# Antibody variants against a bacterial carboxypeptidase regulatory-like domain-containing protein

Target, a bacterial carboxypeptidase regulatory-like domain-containing protein: MSTLLQQAPFFLLLLLFWQSPALGLTLSGVVIDDEETVAGVEIMLTDASNNVVLDSLYTNRKGAFRFSVKPGIFNIGAFKDEYAVNWSRGVAVKDTDISIRIEFTPKAFAEDPLSVSDDCE

Starting antibody Fv, numbered sequentially along each chain: VH: QVQLQQSGPRLVRPSQTLSLTCAISGDSITARNVTWNWIRQSPSRGLEWLGYTLYTDEWDNDYAVSVKSRITVNPDTSRNQFTLQLNSVTPEDTALYYCARRQGRFGFGYWGQGTLVTVSS VL: QSALTQPASVSGSPGQSITISCTGTSSDIGKYNFVSWYQQHPDKAPKVLLYYVNNRASGVSSRFSGSKSGNTASLTISGLQAEDQADYHCSSRADSTPVVFGGGTKLTVL

Predicted complex (target, then binder):
């Protein structure tokens, strides 16, 4: 008998099951600057074309963000004034939850910044 | 639904502090994924963003460079409101002041009614 | 500062299409797709029409559309109606600020 199937998570999963409607996958991540989490980062989720905004939020104190999504291909933009714009493009969510790590570069370290844009309009 | 109600004095003398309040109904000031903003409008400058406060398990603020040395935006969770304090005002600070809620996906979707503040001797 | 440049006024007749431009720089409109448009009737607060270039806010007619090319964003209003007479403001993210606004455009419906 797998003790994993009978663990305390089983009772917690039953409670969550009664609270959760239809199936959704989690696309989550954390924003990091040199091993330190970055709070207050605007995270934008767009569709594969990068023309439709699906959702947006701000990272918490732990630098974390979380989206509930259906299977698909997404782009994730990360924006905060002190930092260079970051895009994670073509993030595929198929049949499992996905977690990503966004590496932020302060604008001061990017004194000769490449043009980073929201192109693909 | 979400409504923003402004209050505060309409006449302020030069060198004094302009103080305005924005009371929130239909939403919480600690709502995730929104910023609570102050924006002003004048014939000579048009709309001008001044600053915001943001809740990410703690308060994070950002201010326009033009006023950064003189501005504070203060949240008050017990009253579900936020305030603008603008120090050392001059007649150039005469404007129609708005509070506004920004959700990145929707921009500034909710605005207060506006408060015309005159800075004059 | 990097204010966005809009024409001071535009006019059109009912049923026509008009376009309002919003010109910035490579450090704002040219770099970010964070372009929004606001409608403001006299003595009223602004109301968001479009965000992220061409995403319509809830309840906004499909007569309103947006586009961006280079450093210039555009608001197009098709099938112009009398109630469209208002001030229109653009905004964008910039390198120096999360929000910069244009000077505003007064639309007159003839």

Every structure and outcome here reflects a computed view of the interface, not a laboratory measurement.

## 1. Light-chain Y52I

Light-chain Y52 rests against target M44, T46, N51 and V53 and hydrogen-bonds to N50. How is Y52I expected to bind relative to the starting design?

Binding is likely impaired, so the start remains the current lead. Isoleucine keeps only the V53 contact, and the pose shifts. Tyrosine's broad ring and hydroxyl probably cover this patch as a smaller aliphatic group cannot.

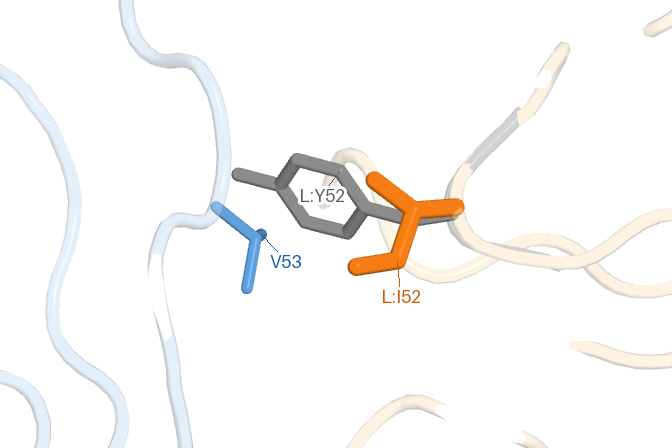
Light-chain Y52I near target V53, with the old binder overlaid on the new pose, the old side chain gray, the new orange and target residues blue. Here and below, any dashes link polar atoms that lie close in one sampled model; some don't hold up in repeat predictions, and the text doesn't count them.

## 2. Heavy-chain L54F

Heavy-chain L54, in CDR-H2, lies against target Y58. Does L54F compromise recognition of the target?

Yes, predicted recognition is severely compromised. No reliable pose emerges, so the idea that a rigid phenyl ring crowds Y58 remains an inference.

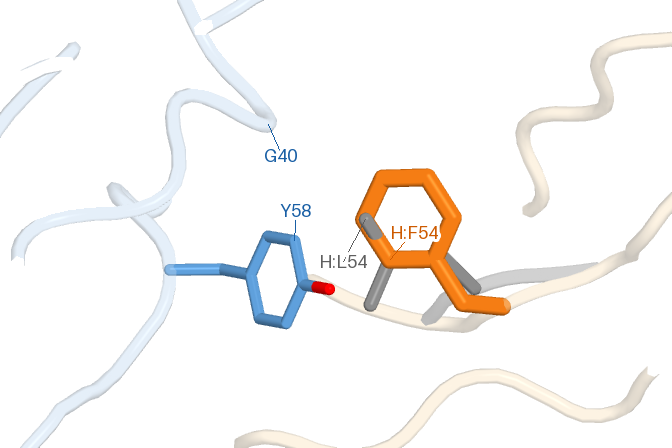
Heavy-chain L54F with target G40 and Y58.

## 3. Heavy-chain D60E

Heavy-chain D60, in CDR-H2, forms a salt bridge with target K80. Does D60E favour binding or disfavour it?

It favours predicted binding, and this variant becomes the current lead. Glutamate keeps the same bridge, and its extra methylene may let the charges meet with less strain.

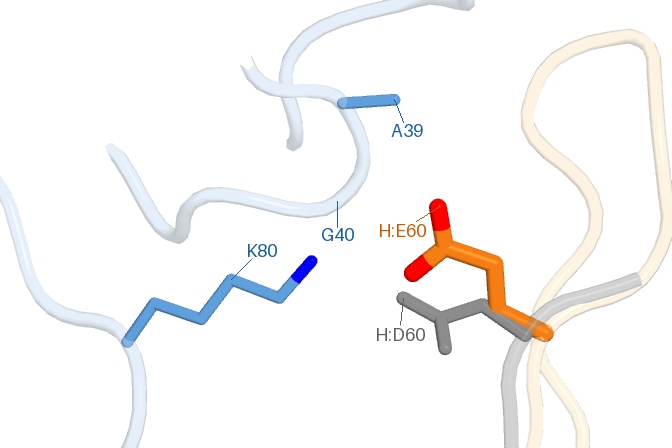
Heavy-chain D60E with target A39, G40 and K80.

## 4. Heavy-chain D57L

Heavy-chain D57, in CDR-H2, sits against target R61. Is D57L a neutral change as far as binding goes?

No, it is predicted to be highly detrimental, leaving no dependable pose to inspect. Leucine removes a negative charge beside the arginine, which plausibly makes a poorer match.

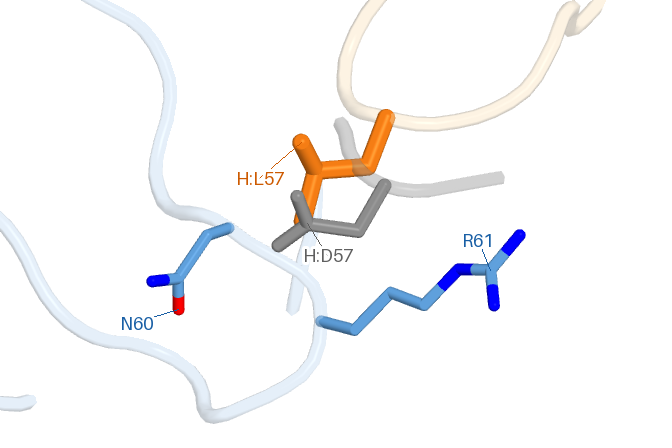
Heavy-chain D57L with target N60 and R61.

## 5. Heavy-chain V34Y

Heavy-chain V34, in CDR-H1, only grazes target Y58. Would the V34Y variant bind less well than the current lead?

No, it is predicted to bind better and is carried forward. Tyrosine also just grazes Y58, but heavy-chain L54, E60 and F106 gain contacts with target G40, A39 and S56 respectively, while light-chain F34 loses target M44. The benefit may be indirect, with the larger ring repositioning neighbouring loops.

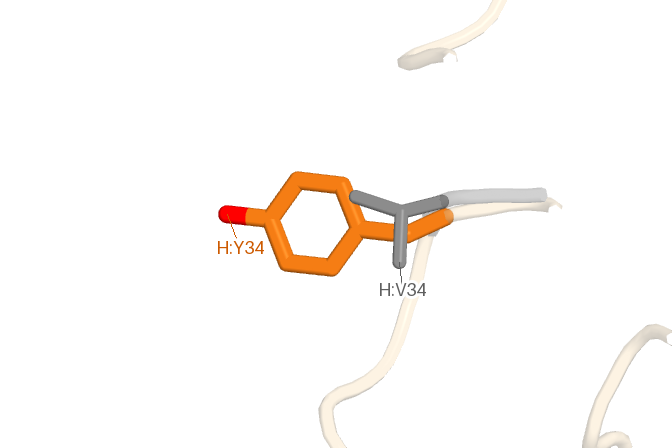
Heavy-chain V34Y, with no target residue close enough to draw.

## 6. Heavy-chain N33S

Heavy-chain N33, in CDR-H1, leans on target L57. What binding outcome is expected for N33S?

It is likely comparable to the current lead, which stays. Serine still meets L57. Heavy-chain R32 and Q103 gain hydrogen bonds to the target and heavy-chain R105 loses one, so either small polar residue seems adequate.

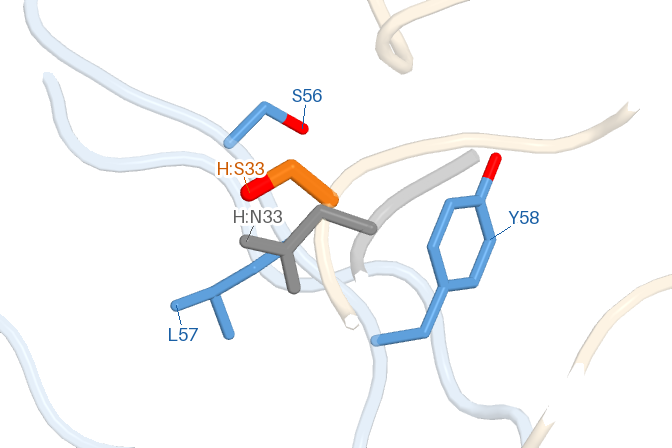
Heavy-chain N33S with target S56, L57 and Y58.

## 7. Heavy-chain F106L

Heavy-chain F106, in CDR-H3, covers target V53, D55 and S56. Does F106L compromise recognition?

Yes, modelled recognition suffers. Leucine reaches only V53, and although the light chain gains contacts, CDR-H2 loses some. The flat ring probably spans this strand better than a branched side chain.

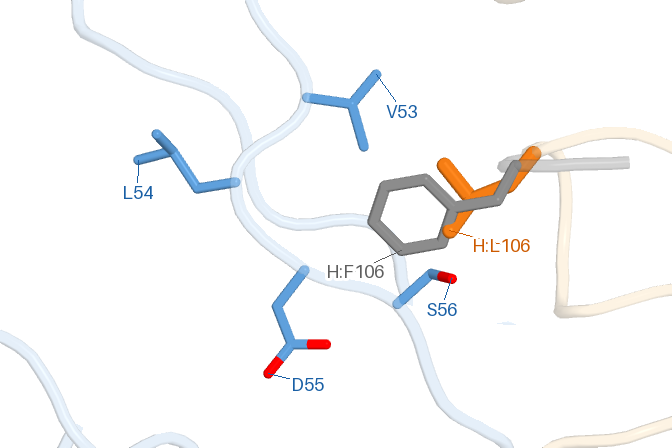
Heavy-chain F106L with target V53, L54, D55 and S56.

## 8. Light-chain Y32N

Light-chain Y32, in CDR-L1, presses against target V85. Does Y32N favour binding or disfavour it?

It favours binding in the prediction and joins the current lead. Asparagine merely brushes V85, while the backbone of heavy-chain G104 gains a hydrogen bond to target Y58. Removing bulk may let CDR-H3 settle better, though the local contacts do not explain the gain.

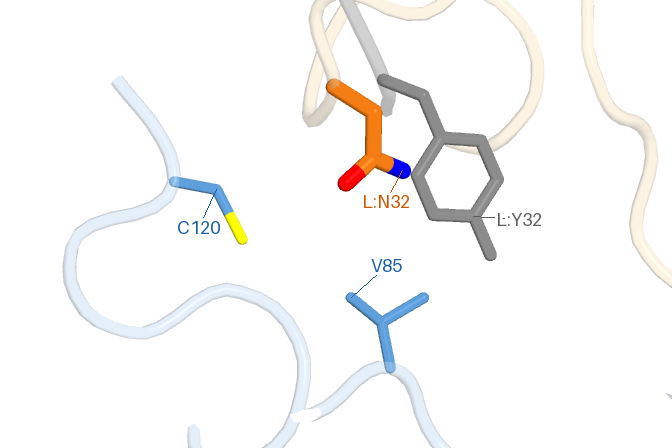
Light-chain Y32N with target V85 and C120.

## 9. Heavy-chain F106L alongside light-chain N32

With light-chain Y32N in place, heavy-chain F106 still covers target V53, D55 and S56. Is F106L neutral in this setting?

No, it is predicted to be detrimental. Leucine scarcely reaches V53 and S56, and heavy-chain R105 loses its backbone hydrogen bond to target S56. The same outcome in both backgrounds suggests that the ring itself matters.

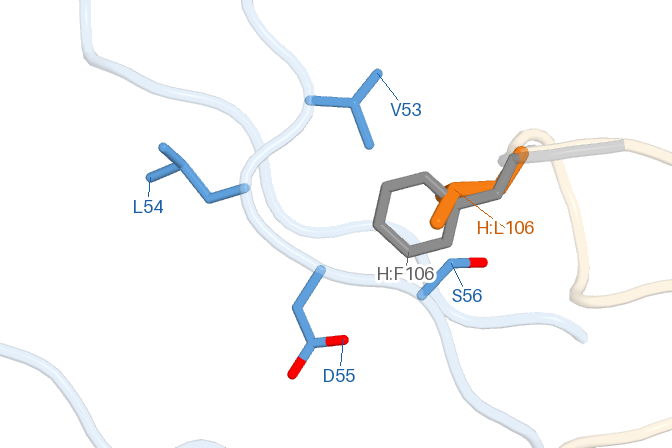
Heavy-chain F106L beside target V53, L54, D55 and S56.

## 10. Heavy-chain Q103R

Heavy-chain Q103, in CDR-H3, lightly touches target D55 and S56. Would the Q103R variant bind less well than the current lead?

No, it is expected to bind about as well, and it is not kept. Arginine adds a salt bridge to D55 and a hydrogen bond to the S56 backbone. The cost of desolvating and ordering a flexible charged group may cancel these gains.

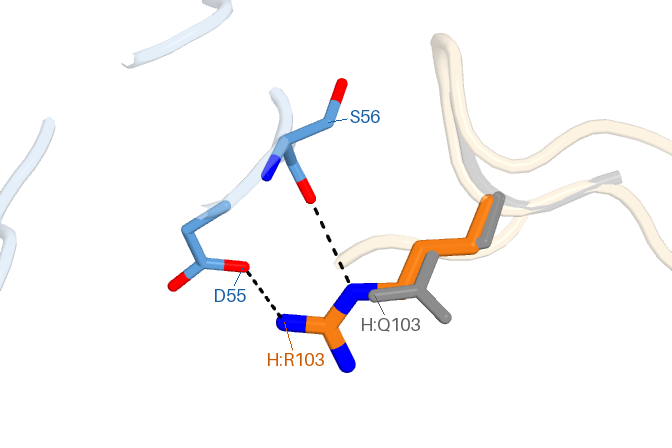
Heavy-chain Q103R with target D55 and S56.

## 11. Light-chain N55K

Light-chain N55, in CDR-L2, hydrogen-bonds to the backbone of target N51 and V53 and nestles against V53. How is N55K expected to compare with the current lead?

Binding is likely to be greatly impaired, and no trustworthy pose is found. Lysine is longer and charged, so it probably cannot reproduce the short amide's fit to the backbone.

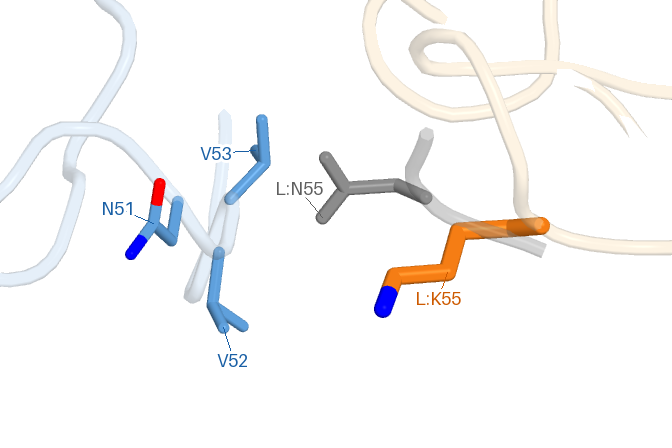
Light-chain N55K with target N51, V52 and V53.

## 12. Light-chain P98A

Light-chain P98, in CDR-L3, makes marginal contact with target D81. Does P98A compromise recognition?

Yes, recognition is predicted to weaken. Alanine has no lasting target contact, and target E42 loses its salt bridge with heavy-chain R102 while gaining one with light-chain R93. CDR-H2 also loses packing on target A39 and G40. Proline's rigidity may help organize the wider site.

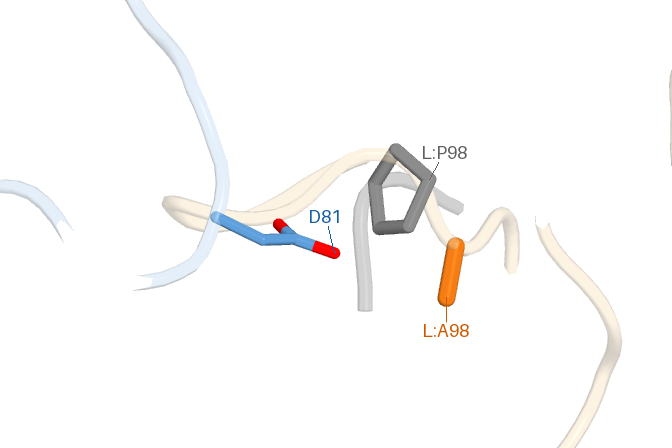
Light-chain P98A with target D81.

## 13. Heavy-chain R102W

Heavy-chain R102, in CDR-H3, forms a salt bridge with target E42. Does R102W favour binding or disfavour it?

It disfavours modelled binding. Tryptophan hydrogen-bonds to target E42 and Y58, but the bridge is gone, and heavy-chain R105 loses its own bridge to E42 as it moves toward target V53 and L54. Neutral hydrogen bonds apparently cannot replace this charge pairing.

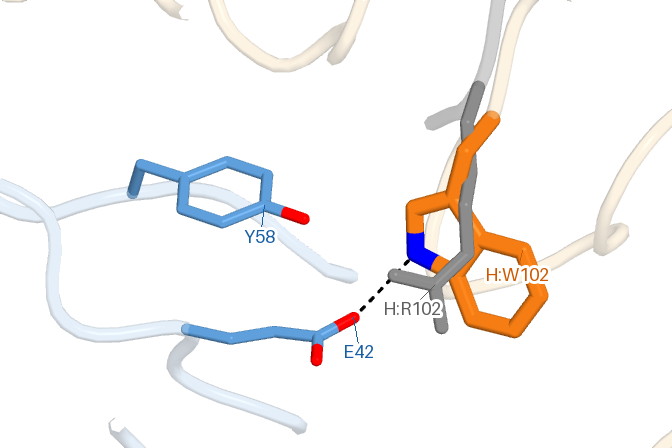
Heavy-chain R102W with target E42 and Y58.

## 14. Light-chain F34I

Light-chain F34, in CDR-L1, lies against target F79. Is F34I neutral for binding?

No, its computed effect is detrimental. Isoleucine still meets F79, so the contacts offer no clear explanation. Two aromatic rings may simply fit together better.

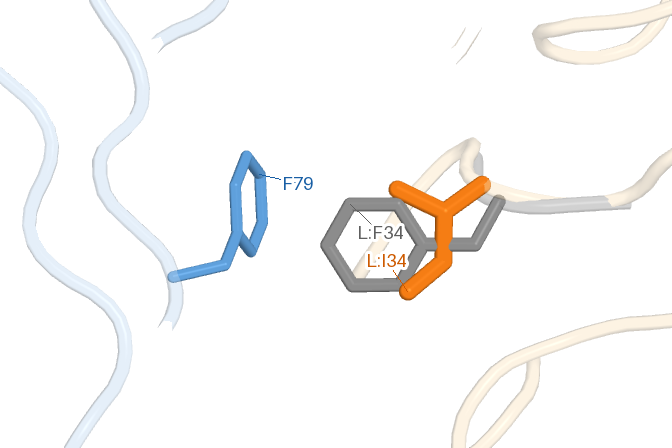
Light-chain F34I with target F79.

## 15. Heavy-chain Q103N

Heavy-chain Q103 skims target D55 and S56. Would the Q103N variant bind less well than the current lead?

Yes, it is predicted to bind less well. Asparagine brushes only S56. Despite new contacts nearby, heavy-chain G104 loses its hydrogen bond to target Y58, and heavy-chain R105 loses its bonds to target E42. Since arginine is tolerated here, side-chain length may help hold the loop in place.

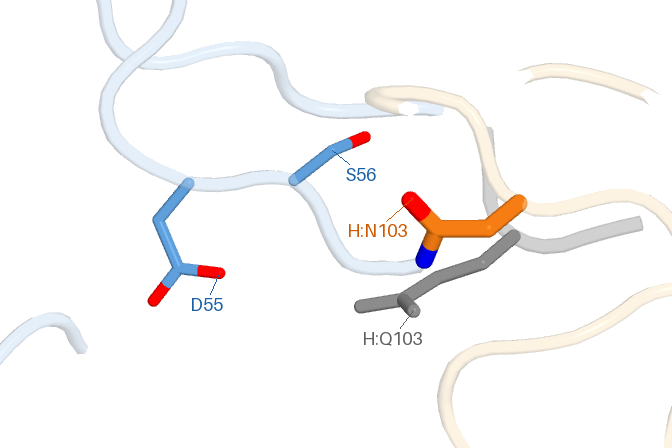
Heavy-chain Q103N with target D55 and S56.

## 16. Light-chain K31A

Light-chain K31, in CDR-L1, has no persistent target contact in the current lead. What binding outcome is expected for K31A?

Binding is likely comparable, so the current lead stays. Alanine makes no stable contact either, and light-chain N55 loses its packing against target V53. The lysine side chain seems to contribute little.

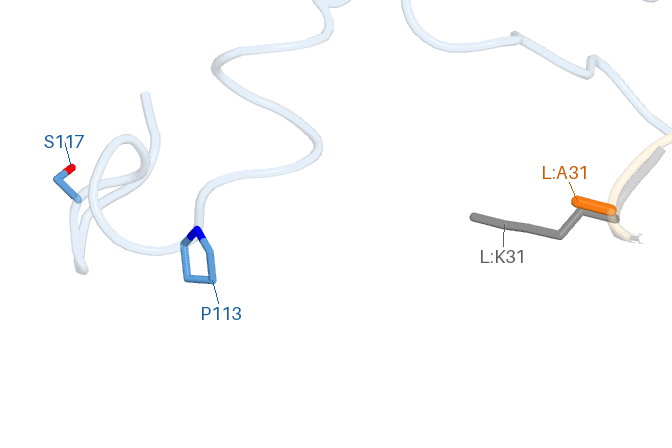
Light-chain K31A with target P113 and S117.

## 17. Heavy-chain E58D

Heavy-chain E58, in CDR-H2, rests against target R61. Does E58D compromise recognition?

No, predicted recognition is about the same, and the mutation is not kept. Aspartate forms a salt bridge with R61 in place of the packing contact, suggesting that either acid suits this basic neighbour.

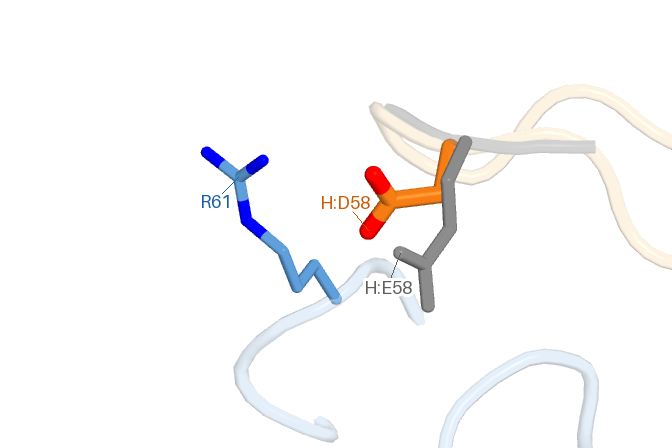
Heavy-chain E58D with target R61.

## The best design and what the target wants

The best design combines heavy-chain V34Y/D60E with light-chain Y32N. It is predicted to bind far better than the start, with a confidently modelled interface.

Final sequence: VH: QVQLQQSGPRLVRPSQTLSLTCAISGDSITARNYTWNWIRQSPSRGLEWLGYTLYTDEWENDYAVSVKSRITVNPDTSRNQFTLQLNSVTPEDTALYYCARRQGRFGFGYWGQGTLVTVSS VL: QSALTQPASVSGSPGQSITISCTGTSSDIGKNNFVSWYQQHPDKAPKVLLYYVNNRASGVSSRFSGSKSGNTASLTISGLQAEDQADYHCSSRADSTPVVFGGGTKLTVL

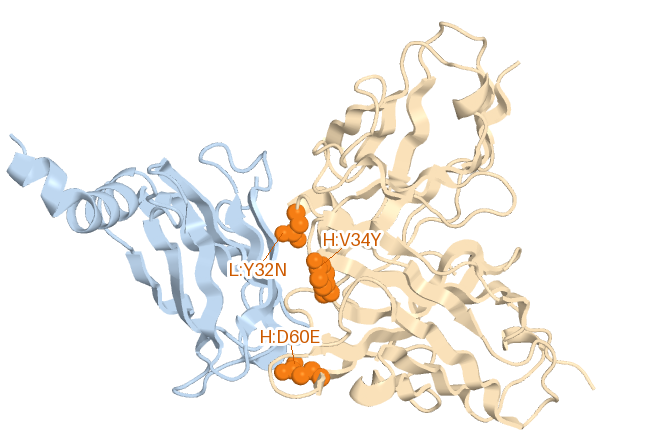
The final complex, with the target pale blue, the binder pale orange and side chains that differ from the start as orange spheres.

The predictions favour matched charges: heavy-chain R102 and R105 against target E42, and acidic heavy-chain residues 57, 58 and 60 near target R61 and K80. Either acid serves at 58, while glutamate is preferred at 60.

They also favour aromatic coverage, with light-chain Y52 over target M44, T46 and V53, heavy-chain F106 along target V53, D55 and S56, and light-chain F34 against target F79. Light-chain N55 supplies a short amide for the target backbone. Heavy-chain Y34 and light-chain N32 and P98 appear to help indirectly, while heavy-chain N33S and light-chain K31A are tolerated.

The changes most strongly disfavoured are phenylalanine at heavy-chain 54, leucine at heavy-chain 57 and lysine at light-chain 55. The predictions also argue against aliphatic replacements for the contact rings above, tryptophan at heavy-chain 102 and a shorter amide at heavy-chain 103.